A binder for the DUF424 family protein of Methanosarcinaceae archaeon Am2 faces a surface of strands, helices and loops where oily side chains lie among polar and charged ones. The chemical problem is to cover the oily groups closely without stranding the polar ones away from water. The binder here is a nanobody with three variable loops, CDR1 to CDR3, and both chains are numbered sequentially. All structures and effects on binding come from a model, and none has been tested at the bench.

Target: MYVKTYKSEKNFMVAVCDRDLIGQKLKNEKCEIHVSASFYQGNEADAETVTRLLMSATTANLIGKKSVSCAIDCELIDPDSVIYFGDIPHALYFTI

Starting nanobody: QVQLVESGGGLVQAGGSLRLSCAASGRTFSIAAMGWFRQAQGKEREFVATILWIGGGTYYTNSVKGRFTISRDDATNTVYLQMNSLKPEDTAIYYCAALRNLSLKSLFDEGGYDYWGQGTQVTVSS

Computed backbone of the complex, before any changes:
């Protein structure tokens, strides 16, 4: 997985992407997303590293089966909140 | 509450460009996403583009991909919609909207948005 972090005074956002999705344009009935390298392509990380980062995040943006599974498995994301581009899951996490 | 004020609409010839602005004021700390919807005469209001307040992830309806760009300025709580290569089919009232409770499924439907502007007319002549 690729993981990229974004820090500001009030926020720690974690973007997570399955490696093979970088540069793809994914489309469903309502919208298109571009899996841009500038947004998603940070460091390579395993599931354990991704999970630790997600547990400290104030927001997360996840795309791909492995990436979304990390967030579901640590209970940050309800499976019912996931949307799909074909069989590729996409999910957001946000704390207020 | 949150007030949204759109500006930048007008009349433009096909192939031209416009930039819409939406300024948010009031209790803006509760906003999770802001976006644009449009309503052509005789049609239902449809999703155009949305930007997440945190991280800045963007989503576009399929028909505007590559022509429209949504952006934000967090210092002024303002969202912009840059509209290029305009077509007569883009003629509509454009509404700014804000959503408090982030749900990815709500981003694309008007029913998920809590605050609305008054709208600005965009007319594209052939």
């Amino acid at each position: 997985m690729y993981v990229k972090t974004y820090k500001s005074e009030k926020n720690f956002m974690v973007a997570v992407c399955d490696r093979d999705l970088i540069g793809q344009k994914l489309k469903n009935e309502k919208c298109e997303i571009h899996v841009s390298a500038s947004f998603y392509q940070g460091n390579e990380a395993d599931a354990e590293t991704v999970t630790r980062l997600l547990m400290s995040a104030t927001t997360a943006n996840l795309i791909g089966k492995k990436s979304v599974s990390c967030a579901i498995d640590c209970e940050l994301i309800d499976p019912d909140s996931v949307i799909y581009f074909g069989d590729i899951p996409h999910a957001l996490y946000f704390t207020i | 509450q949150v007030q949204l004020v759109e500006s930048g609409g007008g009349l433009v010839q096909a192939g031209g460009s416009l930039r819409l602005s939406c300024a948010a004021s009031g209790r803006t700390f509760s906003i999770a996403a802001m976006g644009w919807f449009r309503q052509a005469q005789g049609k239902e209001r449809e999703f155009v583009a949305t930007i997440l307040w945190i991280g800045g992830g963007t989503y576009y309806t399929n028909s505007v991909k590559g022509r429209f760009t949504i952006s934000r300025d967090d210092a002024t709580n303002t969202v912009y919609l840059q509209m290029n290569s305009l077509k007569p089919e883009d003629t509509a009232i454009y509404y700014c909207a804000a959503l408090r409770n982030l749900s990815l499924k709500s981003l694309f439907d008007e029913g998920g948005y809590d605050y609305w502007g008054q709208g600005t007319q965009v007319t594209v002549s052939s």

Each round alters the baseline, the best nanobody so far. The first baseline is the starting sequence, which the model cannot place reliably on the target.

The first round combines G55T in CDR2 with L102V, L107F and F108A in CDR3, and predicted affinity decreases. Threonine restricts a flexible backbone position, while the other changes redistribute hydrophobic bulk. Neither design has a dependable placement, so contacts cannot explain the decline.

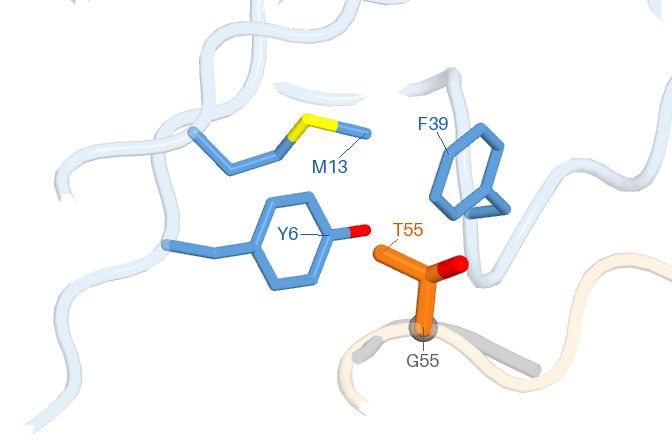
G55T near target Tyr6, Met13 and Phe39, with the designs overlaid, the old side chain gray, the new one orange and target residues blue. Throughout, dashed lines are the polar contacts of just the one model drawn; the discussion ignores those that don't recur across predictions.

With L52K in CDR2 and F108V in CDR3, predicted affinity is lower. One change puts a charge in place of a hydrocarbon, and the other removes an aromatic ring. The binding geometry stays uncertain, leaving the cause open.

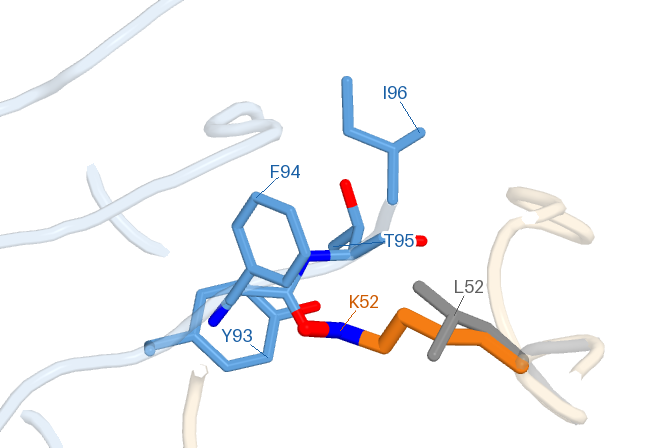
L52K near target Tyr93, Phe94, Thr95 and Ile96, with the designs overlaid.

Next come W53L and I54F in CDR2, with K105L and F108R in CDR3. Predicted affinity decreases. In effect, an aromatic ring moves one position along CDR2 and a positive charge moves along CDR3, but no trustworthy interface emerges to interpret. The starting sequence remains the baseline.

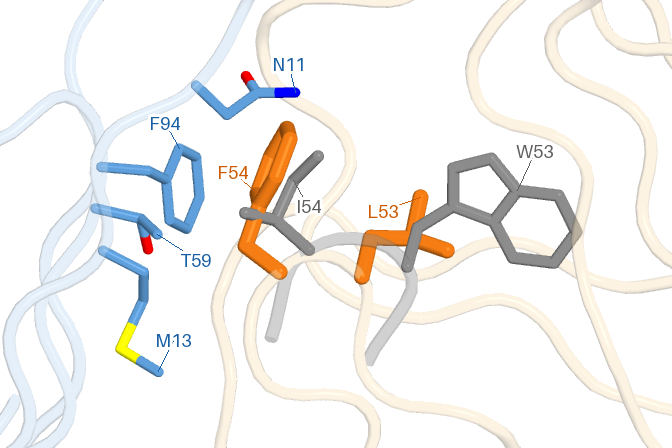
W53L and I54F near target Asn11, Met13, Thr59 and Phe94.

Pairing A32L in CDR1 with I54L in CDR2 gives higher predicted affinity. The nanobody now settles into a defined position, with its Leu32 against the target's Phe94 and its Leu54 against the target's Asn11 and Met13. Leucine reaches farther than alanine and plausibly covers an aromatic surface that a methyl group cannot, though the two changes are not tested apart. Both enter the baseline.

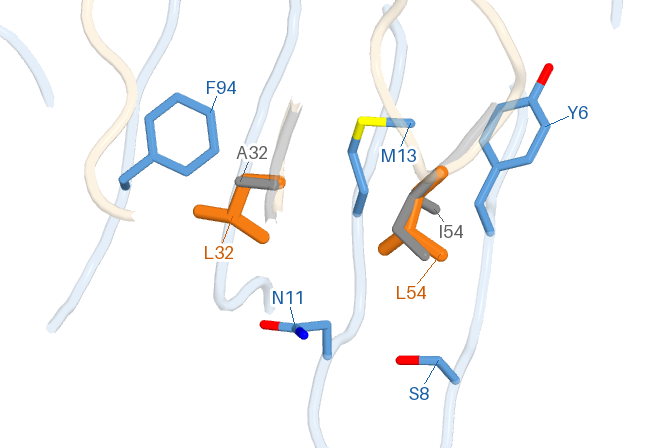
A32L and I54L near target Asn11, Met13 and Phe94, with the designs overlaid.

Under the single CDR2 change Y59N, predicted affinity is far lower. The baseline's Tyr59 rests against the target's Ile33 and His90 and hydrogen-bonds to its Asn61 and His90. With asparagine, the model loses its hold on the complex. An amide can form hydrogen bonds too, but probably lacks the reach and broad face needed here.

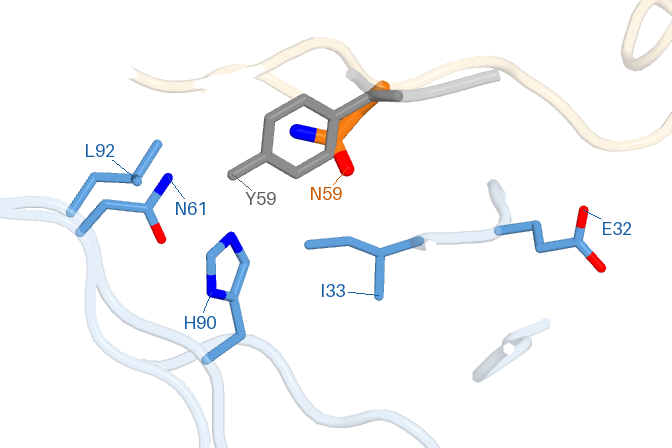
Y59N near target Ile33, Asn61 and His90.

When Y59F is joined by L54G, predicted affinity decreases sharply, and the placement becomes unreliable. Phenylalanine keeps the ring but lacks the hydroxyl for hydrogen bonding, while glycine removes the side chain that meets the target's Asn11 and Met13. Either loss could be responsible, so this round does not establish the hydroxyl's worth.

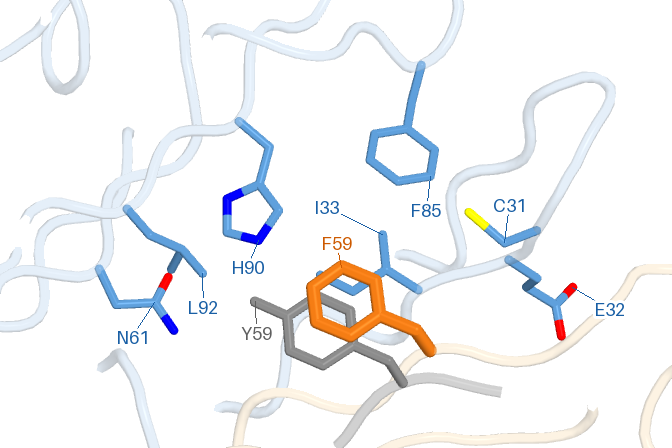
Y59F near target Ile33, Asn61, His90 and Leu92.

The next round makes one change in CDR2, G57F, and predicted affinity increases greatly. Gly57 only grazes the target's Phe39, whereas Phe57 nestles against Ile33, Phe39 and Tyr40. A ring suits this aliphatic and aromatic cluster, and likely buries surface that glycine leaves open. Contacts also appear elsewhere, between nanobody Leu52 and target Leu92 and between nanobody Lys105 and target Ile83. Phe57 is carried forward.

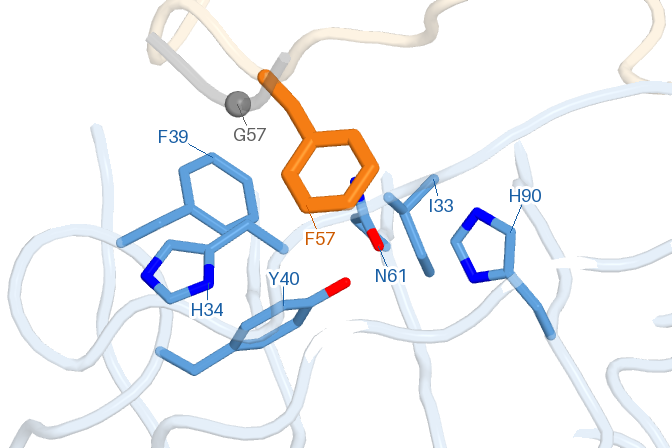
G57F near target Ile33, Phe39 and Tyr40.

For L54I and T58V in CDR2, together with L99G and S106G in CDR3, predicted affinity is higher. The restored Ile54 meets the target's Asn11 and Met13 as leucine does, and position 58 still just brushes the target's Glu32 and Ile33. Positions 99 and 106 make no lasting contact before or after, and nanobody Leu102 loses its packing with target Leu92 and Phe94. The contacts do not explain the gain, although the glycines might ease the shape of CDR3. All four changes join the baseline.

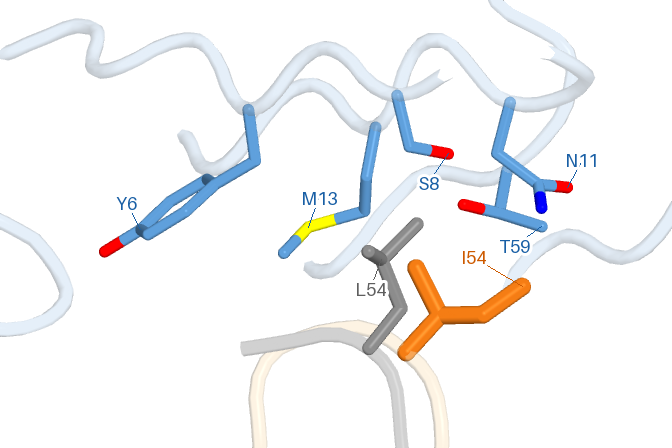
L54I near target Asn11, Met13 and Thr59.

Predicted affinity is much lower with G55V in CDR2 and L104S in CDR3. Val55 reaches the target's Tyr6, Met13 and Phe39, where glycine only skims the latter two. Leu104 lies against the target's Ile83, His90, Ala91 and Leu92; serine gives up His90 and Ala91 while adding a hydrogen bond to the Leu92 backbone. Nanobody Ile54 also loses target Met13, and Lys105 loses Ile83. The new bond may be poor payment for hydrophobic cover, or valine may distort CDR2.

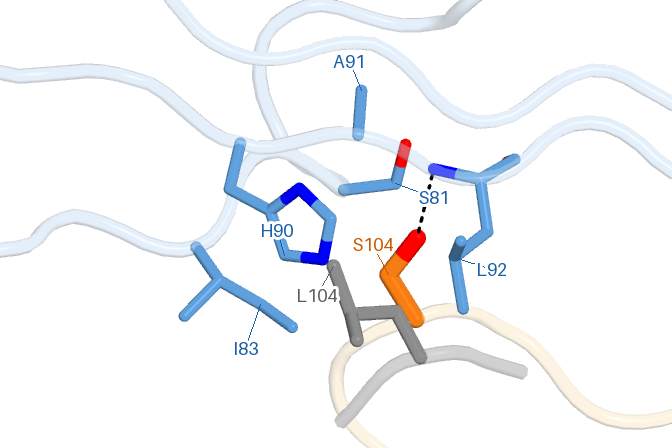
L104S near target Ile83, His90, Ala91 and Leu92.

Combining F57R with the CDR3 changes L102S, L107F and F108N, the next round sees predicted affinity decrease steeply. No reliable complex remains. Arginine brings charge to the position facing the target's Ile33, Phe39 and Tyr40, and asparagine replaces a ring that lies against its Lys30, Cys31 and Ile83. Those losses seem likelier causes than the changes at 102 and 107, where contact is slight, but none is isolated.

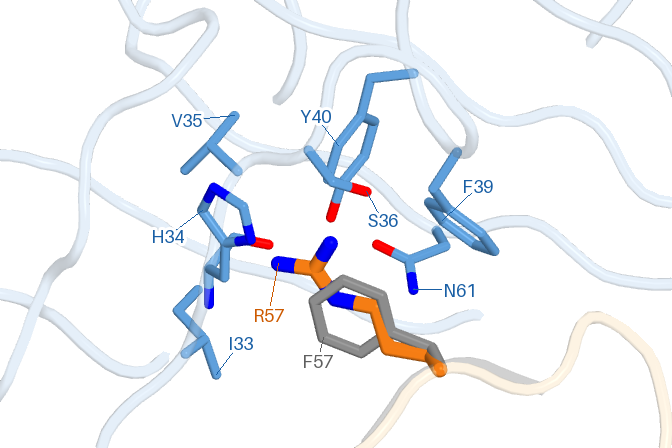
F57R near target Ile33, Phe39 and Tyr40, with the variant overlaid on the baseline pose.

On its own, Y59R leaves predicted affinity far lower. Tyr59 in this baseline both leans on and hydrogen-bonds to the target's His90, and also contacts Ile33. With arginine, the nanobody has no dependable position. Taken with the asparagine result, this suggests that hydrogen-bonding ability cannot stand in for the ring's shape.

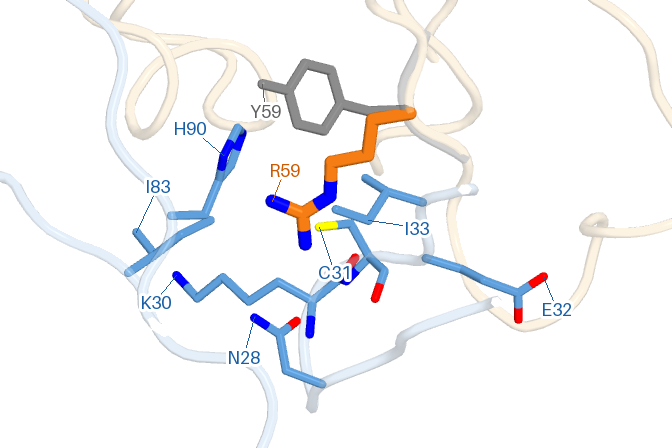
Y59R near target Glu32, Ile33 and His90, with the variant overlaid on the baseline pose.

Y59W arrives with L102I, L104F and D109I in CDR3, and predicted affinity decreases markedly. Trp59 keeps tyrosine's contacts and adds the target's Leu92, Phe104 has the same partners as leucine, and Ile102 stays marginal. Position 109 and nanobody Phe108 both lose touch with target Lys30, while nanobody Asn62 gains a hydrogen bond to the target's Glu29 backbone. The contacts hardly account for so large a decline; two bigger rings around the same histidine may crowd each other.

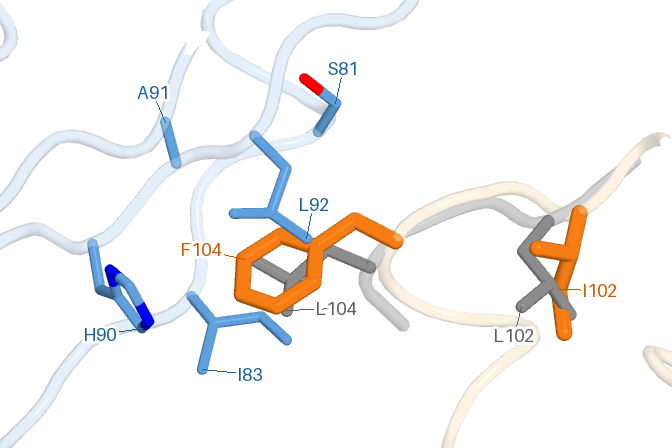
L104F and L102I near target Ile83, His90, Ala91 and Leu92.

With L32I, L52V, I54V and F57A, predicted affinity is far lower, and the modelled placement turns uncertain. The original side chains touch the target at Phe94, at Leu92, at Asn11 and Met13, and at the Phe39 cluster, respectively. Every replacement is nonpolar, but three are smaller and the fourth branches closer to the backbone. Hydrophobic character without sufficient reach appears inadequate.

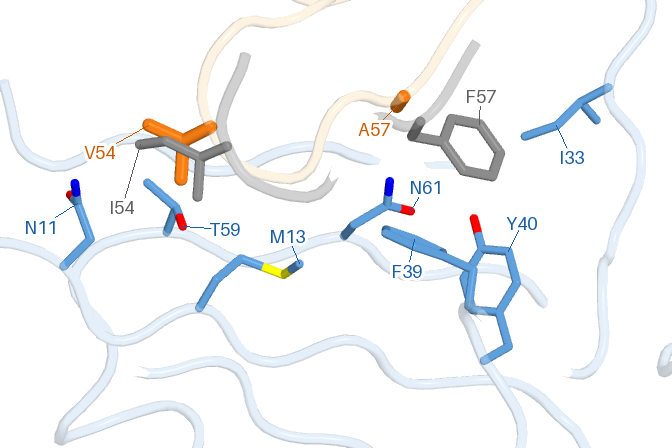
I54V and F57A near target Asn11, Met13, Ile33, Phe39 and Tyr40.

Another round pairs G55W with L107M, and predicted affinity decreases. Unlike glycine, Trp55 spreads across the target's Met13, Phe39, Thr59, Ala60, Asn61, Leu92 and Phe94, and hydrogen-bonds to Thr59. Its neighbor Ile54 trades target Asn11 for Thr59, while position 107 remains in faint contact with target Leu92. Broader contact does not ensure a better fit, and the indole may be pushing CDR2 out of place.

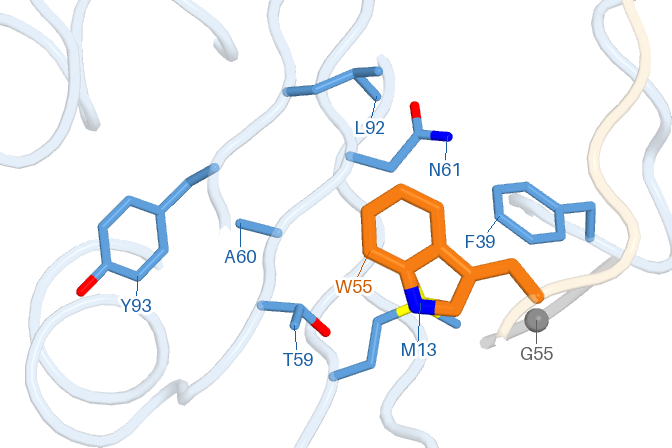
G55W near target Met13, Phe39, Thr59, Asn61 and Leu92.

After D109F in CDR3, predicted affinity is essentially unchanged. Aspartate and phenylalanine alike make only glancing contact with the target's Lys30. Tolerance of such different side chains suggests a peripheral position, and the baseline keeps Asp109.

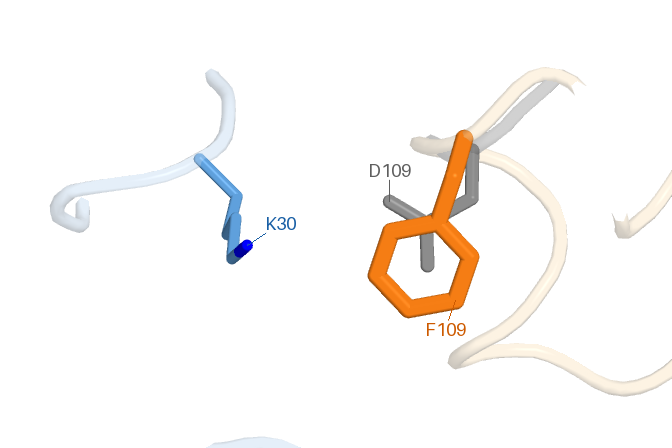
D109F near target Lys30.

The set L32V, G55E, L107I and D109E yields lower predicted affinity. Nanobody Glu109 forms a salt bridge with target Lys30, but the shorter Val32 no longer holds target Phe94. Glu55 presses against the target's Met13 and Phe39, nanobody Ile54 loses Met13, and position 107 stays marginal. A salt bridge at the edge probably cannot repay lost packing and a carboxylate beside nonpolar groups.

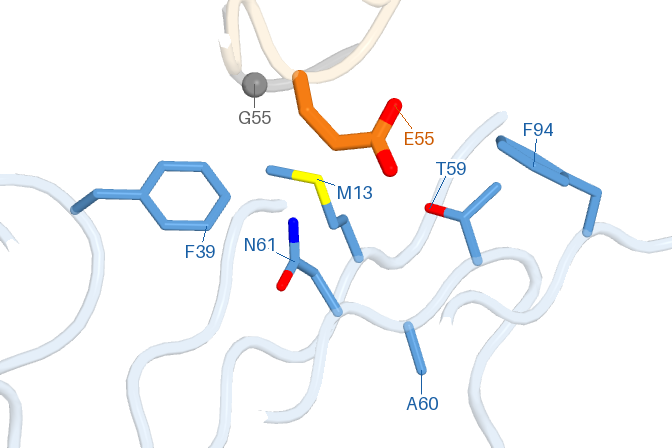
G55E near target Met13, Phe39, Thr59 and Asn61.

With F57I alone, predicted affinity decreases greatly. Isoleucine touches the same target residues as phenylalanine: Ile33, Phe39 and Tyr40. Farther off, nanobody Phe108 loses target Lys30 and nanobody Asn62 gains a hydrogen bond to the target's Glu29 backbone, hinting at a shift of the whole binder. The partners alone do not explain the result, but a flat ring presumably fills this space better than a branched chain.

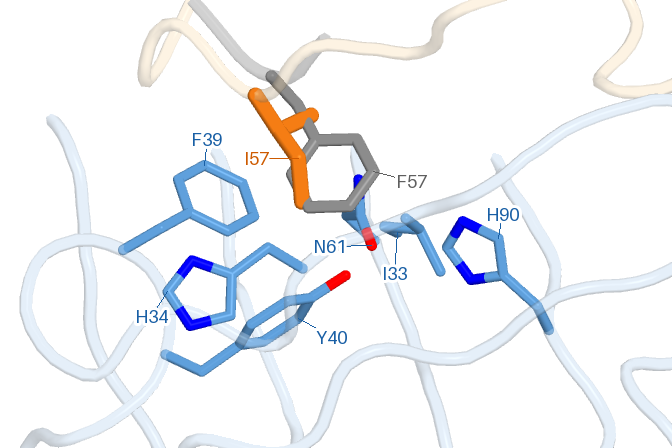
F57I near target Ile33, Phe39 and Tyr40.

The best design overall is the baseline from the eighth round, which differs from the start by A32L, G57F, T58V, L99G and S106G. Its predicted affinity is far higher, and its interface is modelled with confidence.

Final nanobody: QVQLVESGGGLVQAGGSLRLSCAASGRTFSILAMGWFRQAQGKEREFVATILWIGGFVYYTNSVKGRFTISRDDATNTVYLQMNSLKPEDTAIYYCAAGRNLSLKGLFDEGGYDYWGQGTQVTVSS

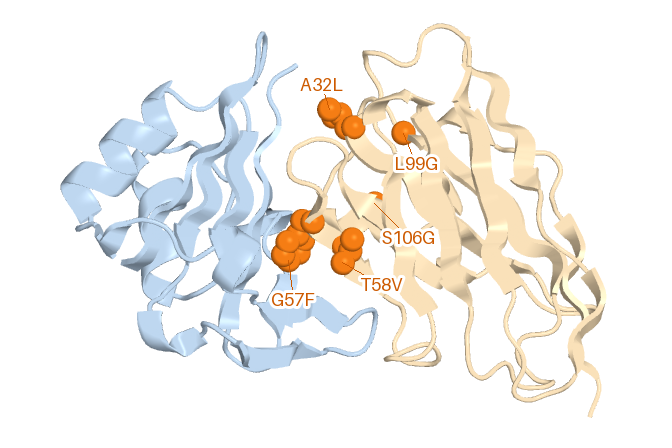
The whole final complex, with the target pale blue, the nanobody pale orange and side chains that differ from the start as orange spheres.

For this target, the predictions favor two aromatic anchors in CDR2, both supported by single changes: phenylalanine at 57 against the target's Ile33, Phe39 and Tyr40, and tyrosine at 59 against its Ile33 and His90, with a hydrogen bond to the histidine. On the weaker evidence of grouped changes, they favor full-sized nonpolar side chains around these anchors: Leu32 for the target's Phe94, Leu52 for its Leu92, isoleucine or leucine at 54 for its Asn11 and Met13, Leu104 for its Ile83 and His90 to Leu92, and Phe108 for its Lys30, Cys31 and Ile83.

Polar support in the model comes from backbone hydrogen bonding between nanobody Tyr60 and target Glu32, and from nanobody Asn62 and Lys105 bonding to the target backbone at Asn28 and Asp80, respectively. The predictions argue against shrinking the hydrophobic side chains at the interface, placing charge at 57 or 59, or counting on a salt bridge from 109. They also lean toward keeping Gly55, since every design with a side chain there fares worse, though always alongside other changes.